Exploring a minibinder's interface with a Bacillaceae N-acetyltransferase

The target is an N-acetyltransferase from Bacillaceae, or possibly one domain of it, and the binder is a 93-residue miniprotein. All structures and binding effects here are computed, and only experiments could confirm them.

Target sequence: MAEIIHGQNKFYVRDTENSPKAEITYKKDSEGNLIVDHTFVSDELRGQGIAGQLVEKVVGYAKQEGVKLTPECSYAKKYIEKNNLL

Starting binder: GRRMNLRELLEEIAERYGEDAREAAEELLDRVVDDDADVYFHDANEEFEIEDDDDTYYLYAEPYKKDGNPYYQFFLMDDNGNDLGAASARAAQ

Here is the predicted structure of the unmutated complex.
Amino acid sequence: MAEIIHGQNKFYVRDTENSPKAEITYKKDSEGNLIVDHTFVSDELRGQGIAGQLVEKVVGYAKQEGVKLTPECSYAKKYIEKNNLL
Amino acid sequence: GRRMNLRELLEEIAERYGEDAREAAEELLDRVVDDDADVYFHDANEEFEIEDDDDTYYLYAEPYKKDGNPYYQFFLMDDNGNDLGAASARAAQ
């Protein structure tokens, strides 16, 4: 079971925030809205649905904080669309 | 209006992203897609739509850098929005 940890402007999976096996990163605009700009999953974690789980974490965080989320990577954009996350 | 087959897709990936990228994408696709699938590339979305009989899949390439070196990450998704996996490769310079 992969544990997803909230880091600085990211959600990531082990071992460390600076060298994660998987991550989704975002930037904050001047109003605090999130712009998702990068999703990465190492070969070690492939086939486990980790990319989708990371998208769900950042979407959930944006909703909890009451801010908008704009996906700028094509995968995150499509995943959000197909799964009706926004 | 046929676009390409799976072999031609992998050759396009090799040409665009490098041989290591082709191998990564091939390993990801071999588990899911048959050799006779039809592939459509959508420029506006940078999306490879893969039609295999009654099933549809989407393959995406996302660039990133690690320690100053360029890489590509490939993501595969089915038409229901399920994440079918990912693979990474060092980009050709």

The target's site includes a strand (H38 to V41), the loop after it (D43, R46), a helix beginning near A51, and a helix bearing S74, Y75, K78 and K82. It offers aromatic surfaces, exposed backbone and positive charges, which the binder meets mainly with its sheet. Below, target residues are always labelled as such; all others are the binder's.

Round 1 makes Y60→F, K66→R, S88→P and A92→P. Y60 lies against target S74, Y75 and K78, S88 grazes target F40, and K66 and A92 have no steady partner. Is affinity likely to rise or fall?

Prediction: It rises greatly, and this becomes the best design so far. F60 keeps the same packing without a hydroxyl. R66 hydrogen-bonds to target S19 and the backbone of target S19 and P20, while P88 rests on target F40, S42 and D43. Y64 gains a hydrogen bond to target E23, and A86 a backbone bond to target R46. The wider interface plausibly explains the gain, though no substitution can be credited alone.

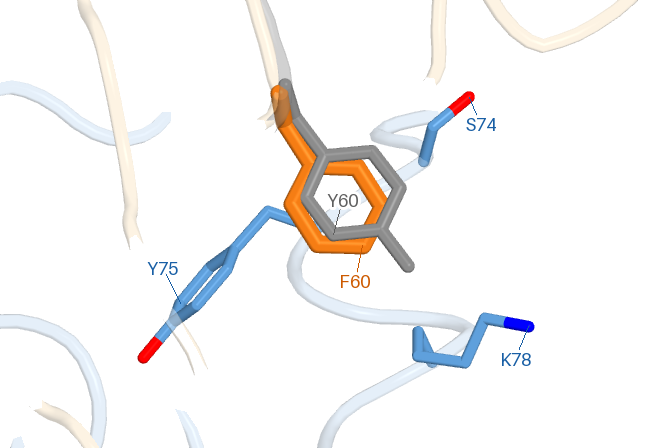
Y60→F beside target S74, Y75 and K78, with the old side chain gray, the new one orange and target residues blue. In every panel, a dashed line is a polar contact in that particular model; the text counts only contacts that most of the models share.

Round 2 makes L9→A, F74→L and A87→S. Only A87 reaches the target, brushing its V41, D43 and R46. What happens to binding?

Prediction: It is badly impaired. S87 still makes only glancing contact, and R66 loses its hydrogen bonds to target S19. Shrinking the hydrophobic residues at 9 and 74 may unsettle the binder's own fold.

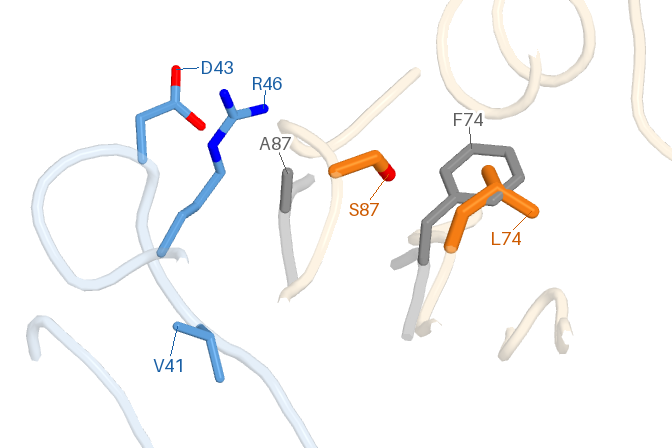
A87→S and F74→L, with target V41, D43 and R46.

Round 3 makes D30→E, N45→D and A87→S. D30 has no steady contact, N45 forms a backbone hydrogen bond with target S74, and A87 skims the target's loop. Would this hurt the binder's grip?

Prediction: Yes, it would weaken it. D45 keeps the bond and S87 merely grazes target R46. Elsewhere some packing is gained, but Y64 leaves target H38 and Q73 stops packing on target F40. The contacts do not identify a culprit.

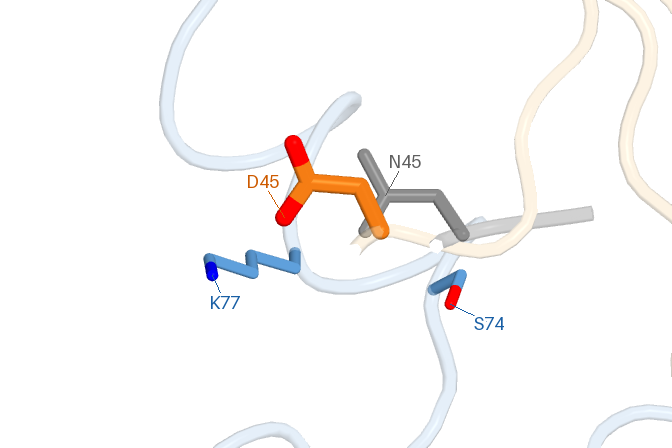
N45→D, with target S74 and K77.

Round 4 makes E47→W, F60→H, Y64→F and R66→H. E47 forms a salt bridge with target K78, F60 covers target S74, Y75 and K78, Y64 bonds to target E23, and R66 holds target S19 and P20. True or false: recognition would suffer?

Prediction: True, and severely. W47 trades the salt bridge for packing and a bond to target S74. H60 reaches only target S74, F64 lacks the hydroxyl that bonded to target E23, and H66 loses contact. Shorter or missing polar groups probably cost more than the tryptophan adds.

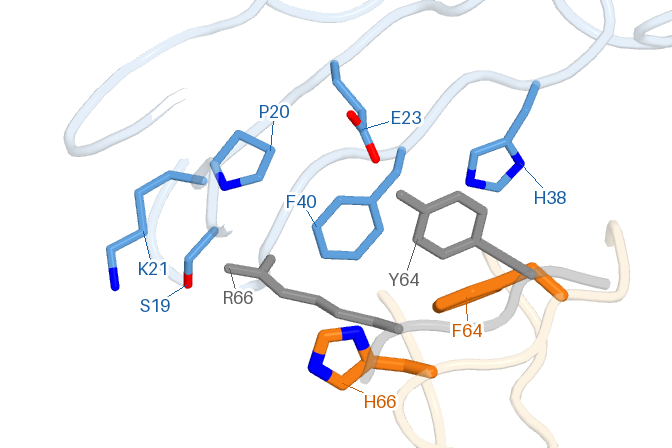
Y64→F and R66→H, with target S19, P20, E23, H38 and F40.

Round 5 makes E47→D, R66→Y, F75→Y and M77→F. E47 pairs with target K78 and R66 with target S19. F75 sits on target T39, A51 and Y75, and M77 on target Y75, K78, Y79 and K82. Where does the variant stand against the best design so far?

Prediction: Far behind, with no reliable placement on the target. An added hydroxyl at 75 and a rigid ring at 77 may fit this largely nonpolar patch poorly.

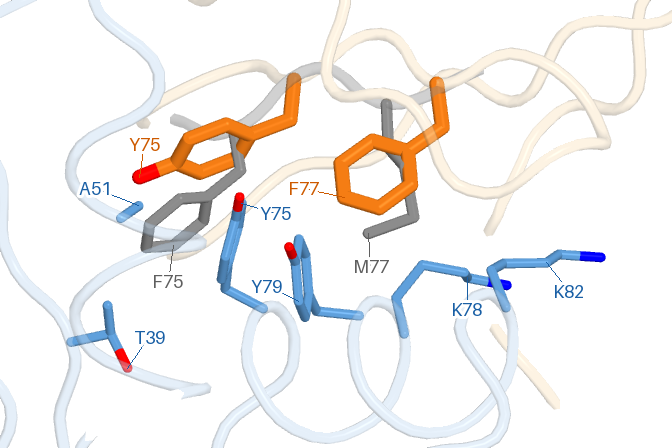
M77→F and F75→Y, with target T39, A51, Y75, K78 and Y79.

Round 6 makes N45→D, F60→I and Q73→R. N45 bonds to target S74, F60 lies along the same helix, and Q73 touches target F40 and bonds to the backbone of target V41. Is affinity gained or lost?

Prediction: Much is lost, and the binding geometry is uncertain. Branched isoleucine may not replace a flat ring, and arginine may be too long for glutamine's place.

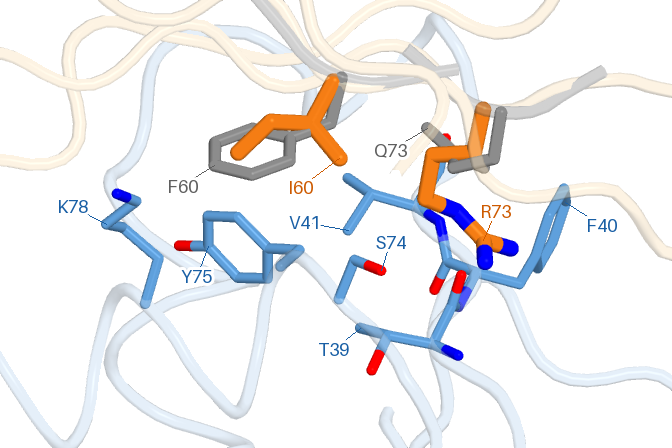
F60→I and Q73→R laid onto the earlier design's pose, with target F40, V41, S74, Y75 and K78.

Round 7 makes V32→I, E62→D, R66→Y and F74→Y. E62 bonds to the backbone of target S74 and Y75, R66 holds target S19 and P20, and the other two lack steady contacts. How does binding respond?

Prediction: It is strongly impaired. D62 bonds to target S74 but no longer to target Y75, and Y66 finds no partner. Glutamate's extra carbon probably lets it reach the backbone NH groups exposed at the start of this helix.

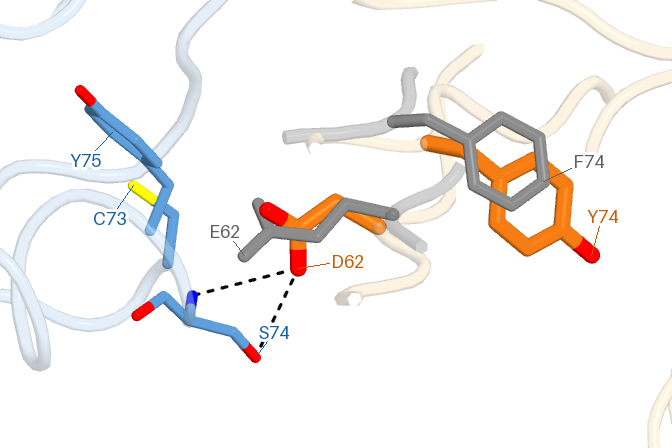
E62→D and F74→Y, with target C73, S74 and Y75.

Round 8 makes N45→R, Y64→L, R66→H and F75→L. N45 bonds to target S74, Y64 meets target E23, H38 and F40, R66 holds target S19 and P20, and F75 spans target T39, A51 and Y75. Would the grip suffer?

Prediction: Yes, greatly. R45 keeps its backbone bond but brings positive charge near target K78. L64 retains only target F40, L75 only target Y75, and H66 nothing. Repulsion and thinner packing are the likely costs.

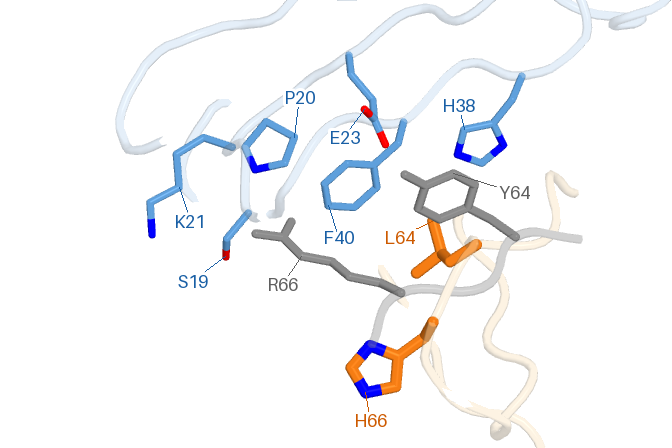
R66→H and Y64→L, with target S19, P20, E23, H38 and F40.

Round 9 makes Y58→M, F75→P, A87→G and P88→V. Y58 rests on target K78 and K82, F75 on target T39, A51 and Y75, and A87 and P88 lie by target D43. Is it true that recognition would be impaired?

Prediction: True, heavily, and no dependable complex emerges. Proline at 75 removes both an aromatic ring and a backbone NH, which could disrupt its strand.

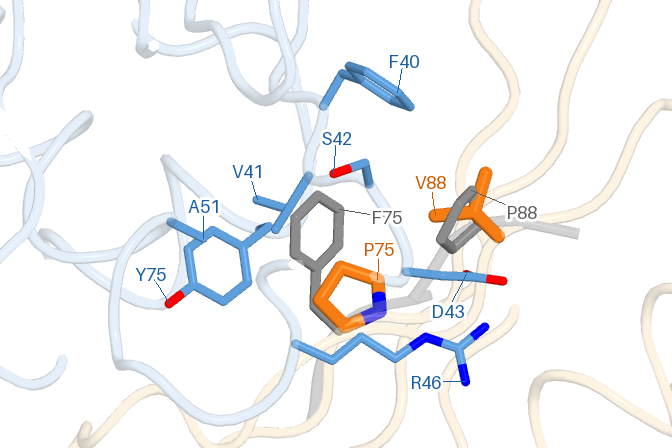
P88→V and F75→P, with target F40, S42, D43, A51 and Y75.

Round 10 makes F60→M, D79→E, A86→R and A87→D. F60 covers target S74, Y75 and K78, D79 pairs with target K82, A86 meets target V41 and R46, and A87 skims target D43. How does this compare with the best design so far?

Prediction: It falls far behind, its position unresolved. R86 could be repelled by target R46, and D87 by target D43.

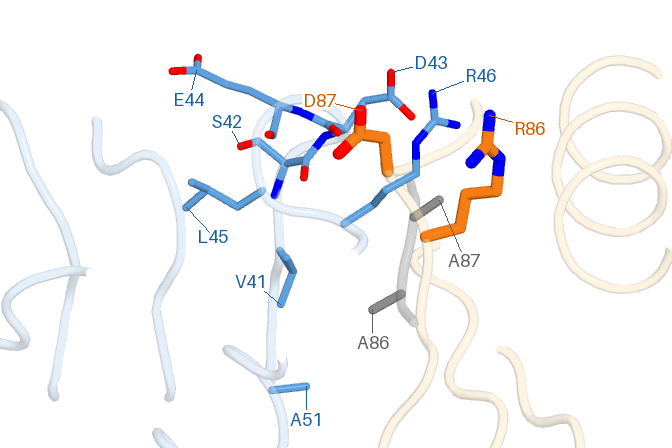
A86→R and A87→D laid onto the earlier design's pose, with target V41, D43 and R46.

Round 11 makes E62→Y, R66→F and D83→E. The old residues all bond to target backbone: E62 at S74 and Y75, R66 at S19 and P20, and D83 at A51 and G52. Which way does affinity move?

Prediction: Sharply down, with no trustworthy arrangement of the pair. Aromatic rings are unlikely to reproduce those hydrogen bonds, and glutamate may overshoot at 83.

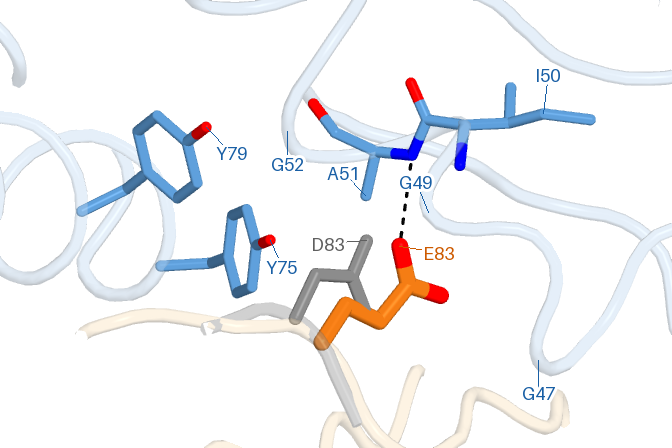
D83→E, with target G49, A51 and G52.

Round 12 makes E27→Y, E47→Q and A86→D. E27 and E47 form salt bridges with target R46 and K78 respectively, while A86 touches target V41 and bonds to the backbone of target R46. What is the effect on binding?

Prediction: It is impaired. Y27 packs on target R46 and G47, and Q47 loses contact. D86 bonds to the backbone of target G47 and A51, while D83 loses its bond to the latter. The binder's E23 now pairs with target R46, but the new contacts apparently fail to repay those lost.

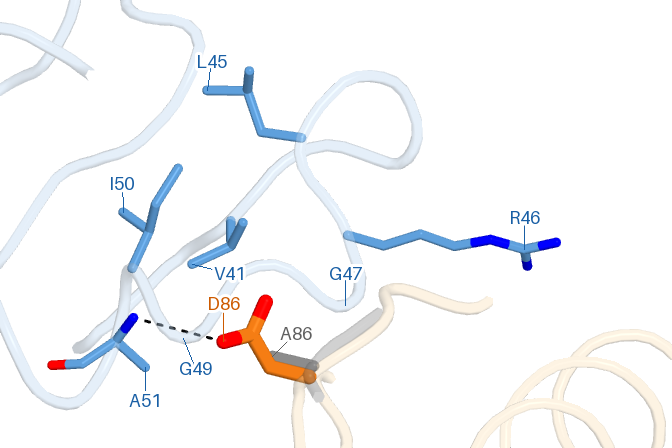
A86→D, with target V41, R46, G47 and A51.

Round 13 makes F60→L, Y64→R and A86→D. F60 lies on target S74, Y75 and K78, Y64 meets target E23, H38 and F40, and A86 touches target V41. Would this loosen the grip?

Prediction: Yes, by a wide margin, and the docking is unreliable. Losing both aromatic faces may remove too much packing.

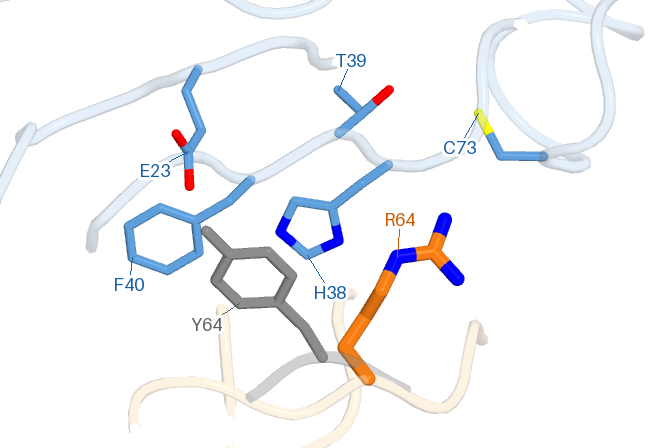
Y64→R, with target E23, H38 and F40.

Round 14 makes A24→T, N45→D and A87→S. A24 has no steady contact, N45 bonds through its backbone to target S74, and A87 brushes target V41, D43 and R46. True or false: recognition would decline?

Prediction: False; it improves, and this becomes the best design so far. S87 hydrogen-bonds to target D43, D45 keeps its bond, and T24 stays off the interface. The new bond may help, but round 3 shares N45→D and A87→S and fares worse. The difference lies in having A24→T rather than D30→E, and neither touches the target directly.

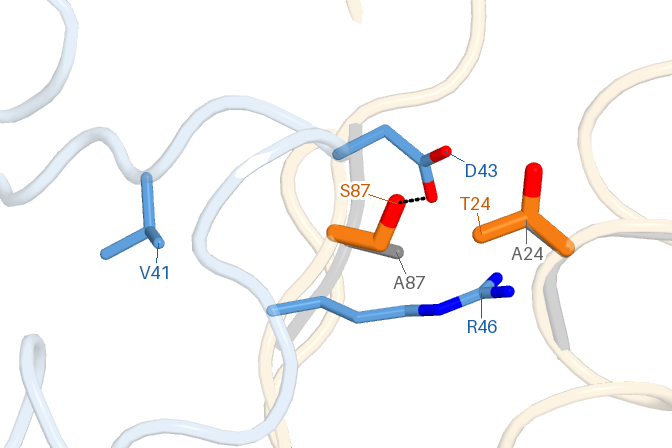
A87→S and A24→T, with target V41, D43 and R46.

Round 15, building on that design, makes R31→K, R66→E, F75→Y and D83→E. R31 sits near the like-charged target R46, R66 holds target S19 and P20, F75 spans target T39, A51 and Y75, and D83 bonds to target A51 and G52. Where does the variant stand?

Prediction: Far behind, without a credible binding mode. Glutamate at 66 cannot donate arginine's hydrogen bonds, one of several possible causes.

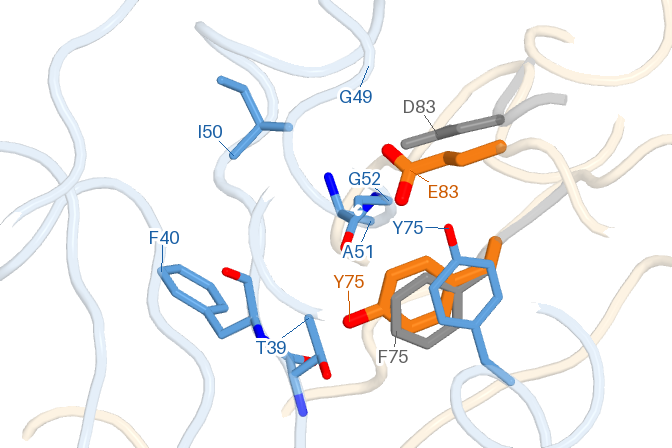
D83→E and F75→Y laid onto the earlier design's pose, with target T39, A51, G52 and Y75.

Round 16 makes Y58→H, F75→L and M77→H. Together, the old residues cover target T39, A51, Y75, K78, Y79 and K82. Is affinity likely to grow or shrink?

Prediction: It shrinks greatly, and the placement is doubtful. Polar histidines and a smaller leucine probably cover this surface poorly.

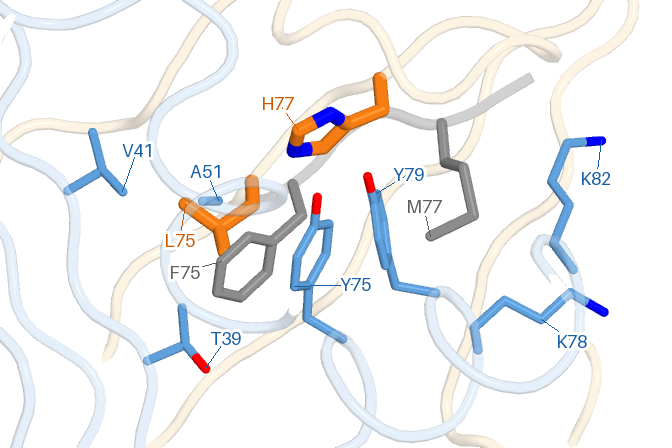
M77→H and F75→L, with target A51, Y75, K78, Y79 and K82.

Round 17 makes E47→N, Y58→I, F75→L and D79→I. E47 and D79 pair with target K78 and K82, Y58 packs on both lysines, and F75 spans target T39, A51 and Y75. What does this do to binding?

Prediction: It impairs it severely, leaving no well-defined complex. Removing the acidic partners of both lysines plausibly contributes.

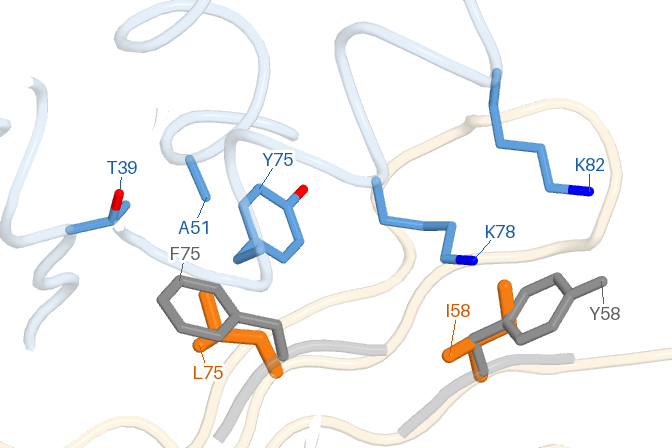
F75→L and Y58→I, with target T39, A51, Y75, K78 and K82.

Round 18 makes E47→D, Y58→H and F75→L. E47 pairs with target K78, Y58 lies on target K78 and K82, and F75 on target T39, A51 and Y75. Would the grip weaken?

Prediction: Yes, greatly. D47 preserves the salt bridge, but H58 retains only target K82 and L75 only target Y75. Y64 and R66 also lose their bonds to target E23 and S19. Smaller side chains appear to leave the interface underfilled.

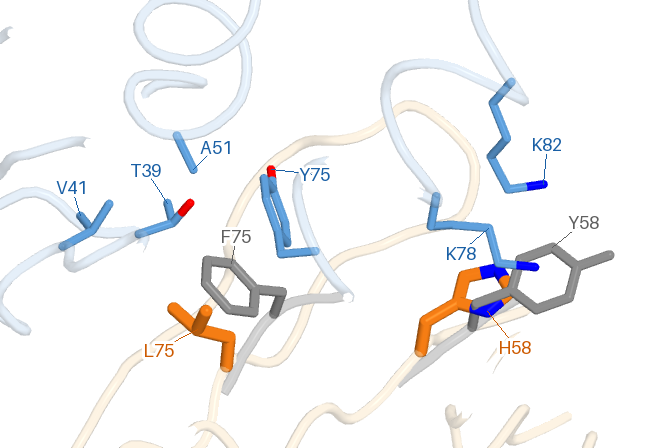
F75→L and Y58→H, with target T39, A51, Y75, K78 and K82.

The best design overall comes from round 14 and carries A24→T, N45→D, Y60→F, K66→R, A87→S, S88→P and A92→P. It is predicted to bind far better than the start, with a confidently modelled interface.

Final binder: GRRMNLRELLEEIAERYGEDARETAEELLDRVVDDDADVYFHDADEEFEIEDDDDTYYLFAEPYKRDGNPYYQFFLMDDNGNDLGASPARAPQ

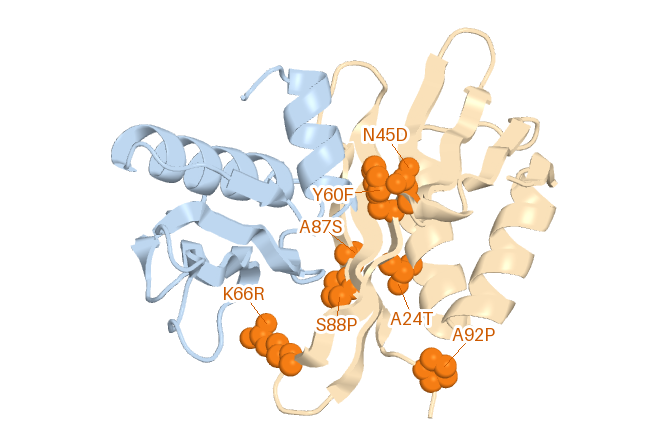
The final complex, with the target pale blue, the binder pale orange and side chains that differ from the start as orange spheres.

Because substitutions come in groups, the lessons for single positions are inferences. The predictions favor a broad hydrophobic face of Y58, F60, F75 and M77 against the target helix carrying Y75, with F75 also reaching target T39 and A51. Tyrosine suits 64, where its ring meets target H38 and F40 and its hydroxyl reaches target E23.

Around that face, they favor polar side chains of matching length: E62 and D83 at the exposed backbone of target helices, Q73 at target V41, and R66 at target S19 and P20. Acidic residues at 47 and 79 complement target K78 and K82, while compact A86, S87 and P88 fit along target F40 to R46.

The predictions disfavor variants that shrink the aromatic residues, make the hydrophobic face more polar, replace R66, neutralize the lysines' partners or add like charges. Even positions without target contacts deserve care, since changing them can shift the predicted outcome.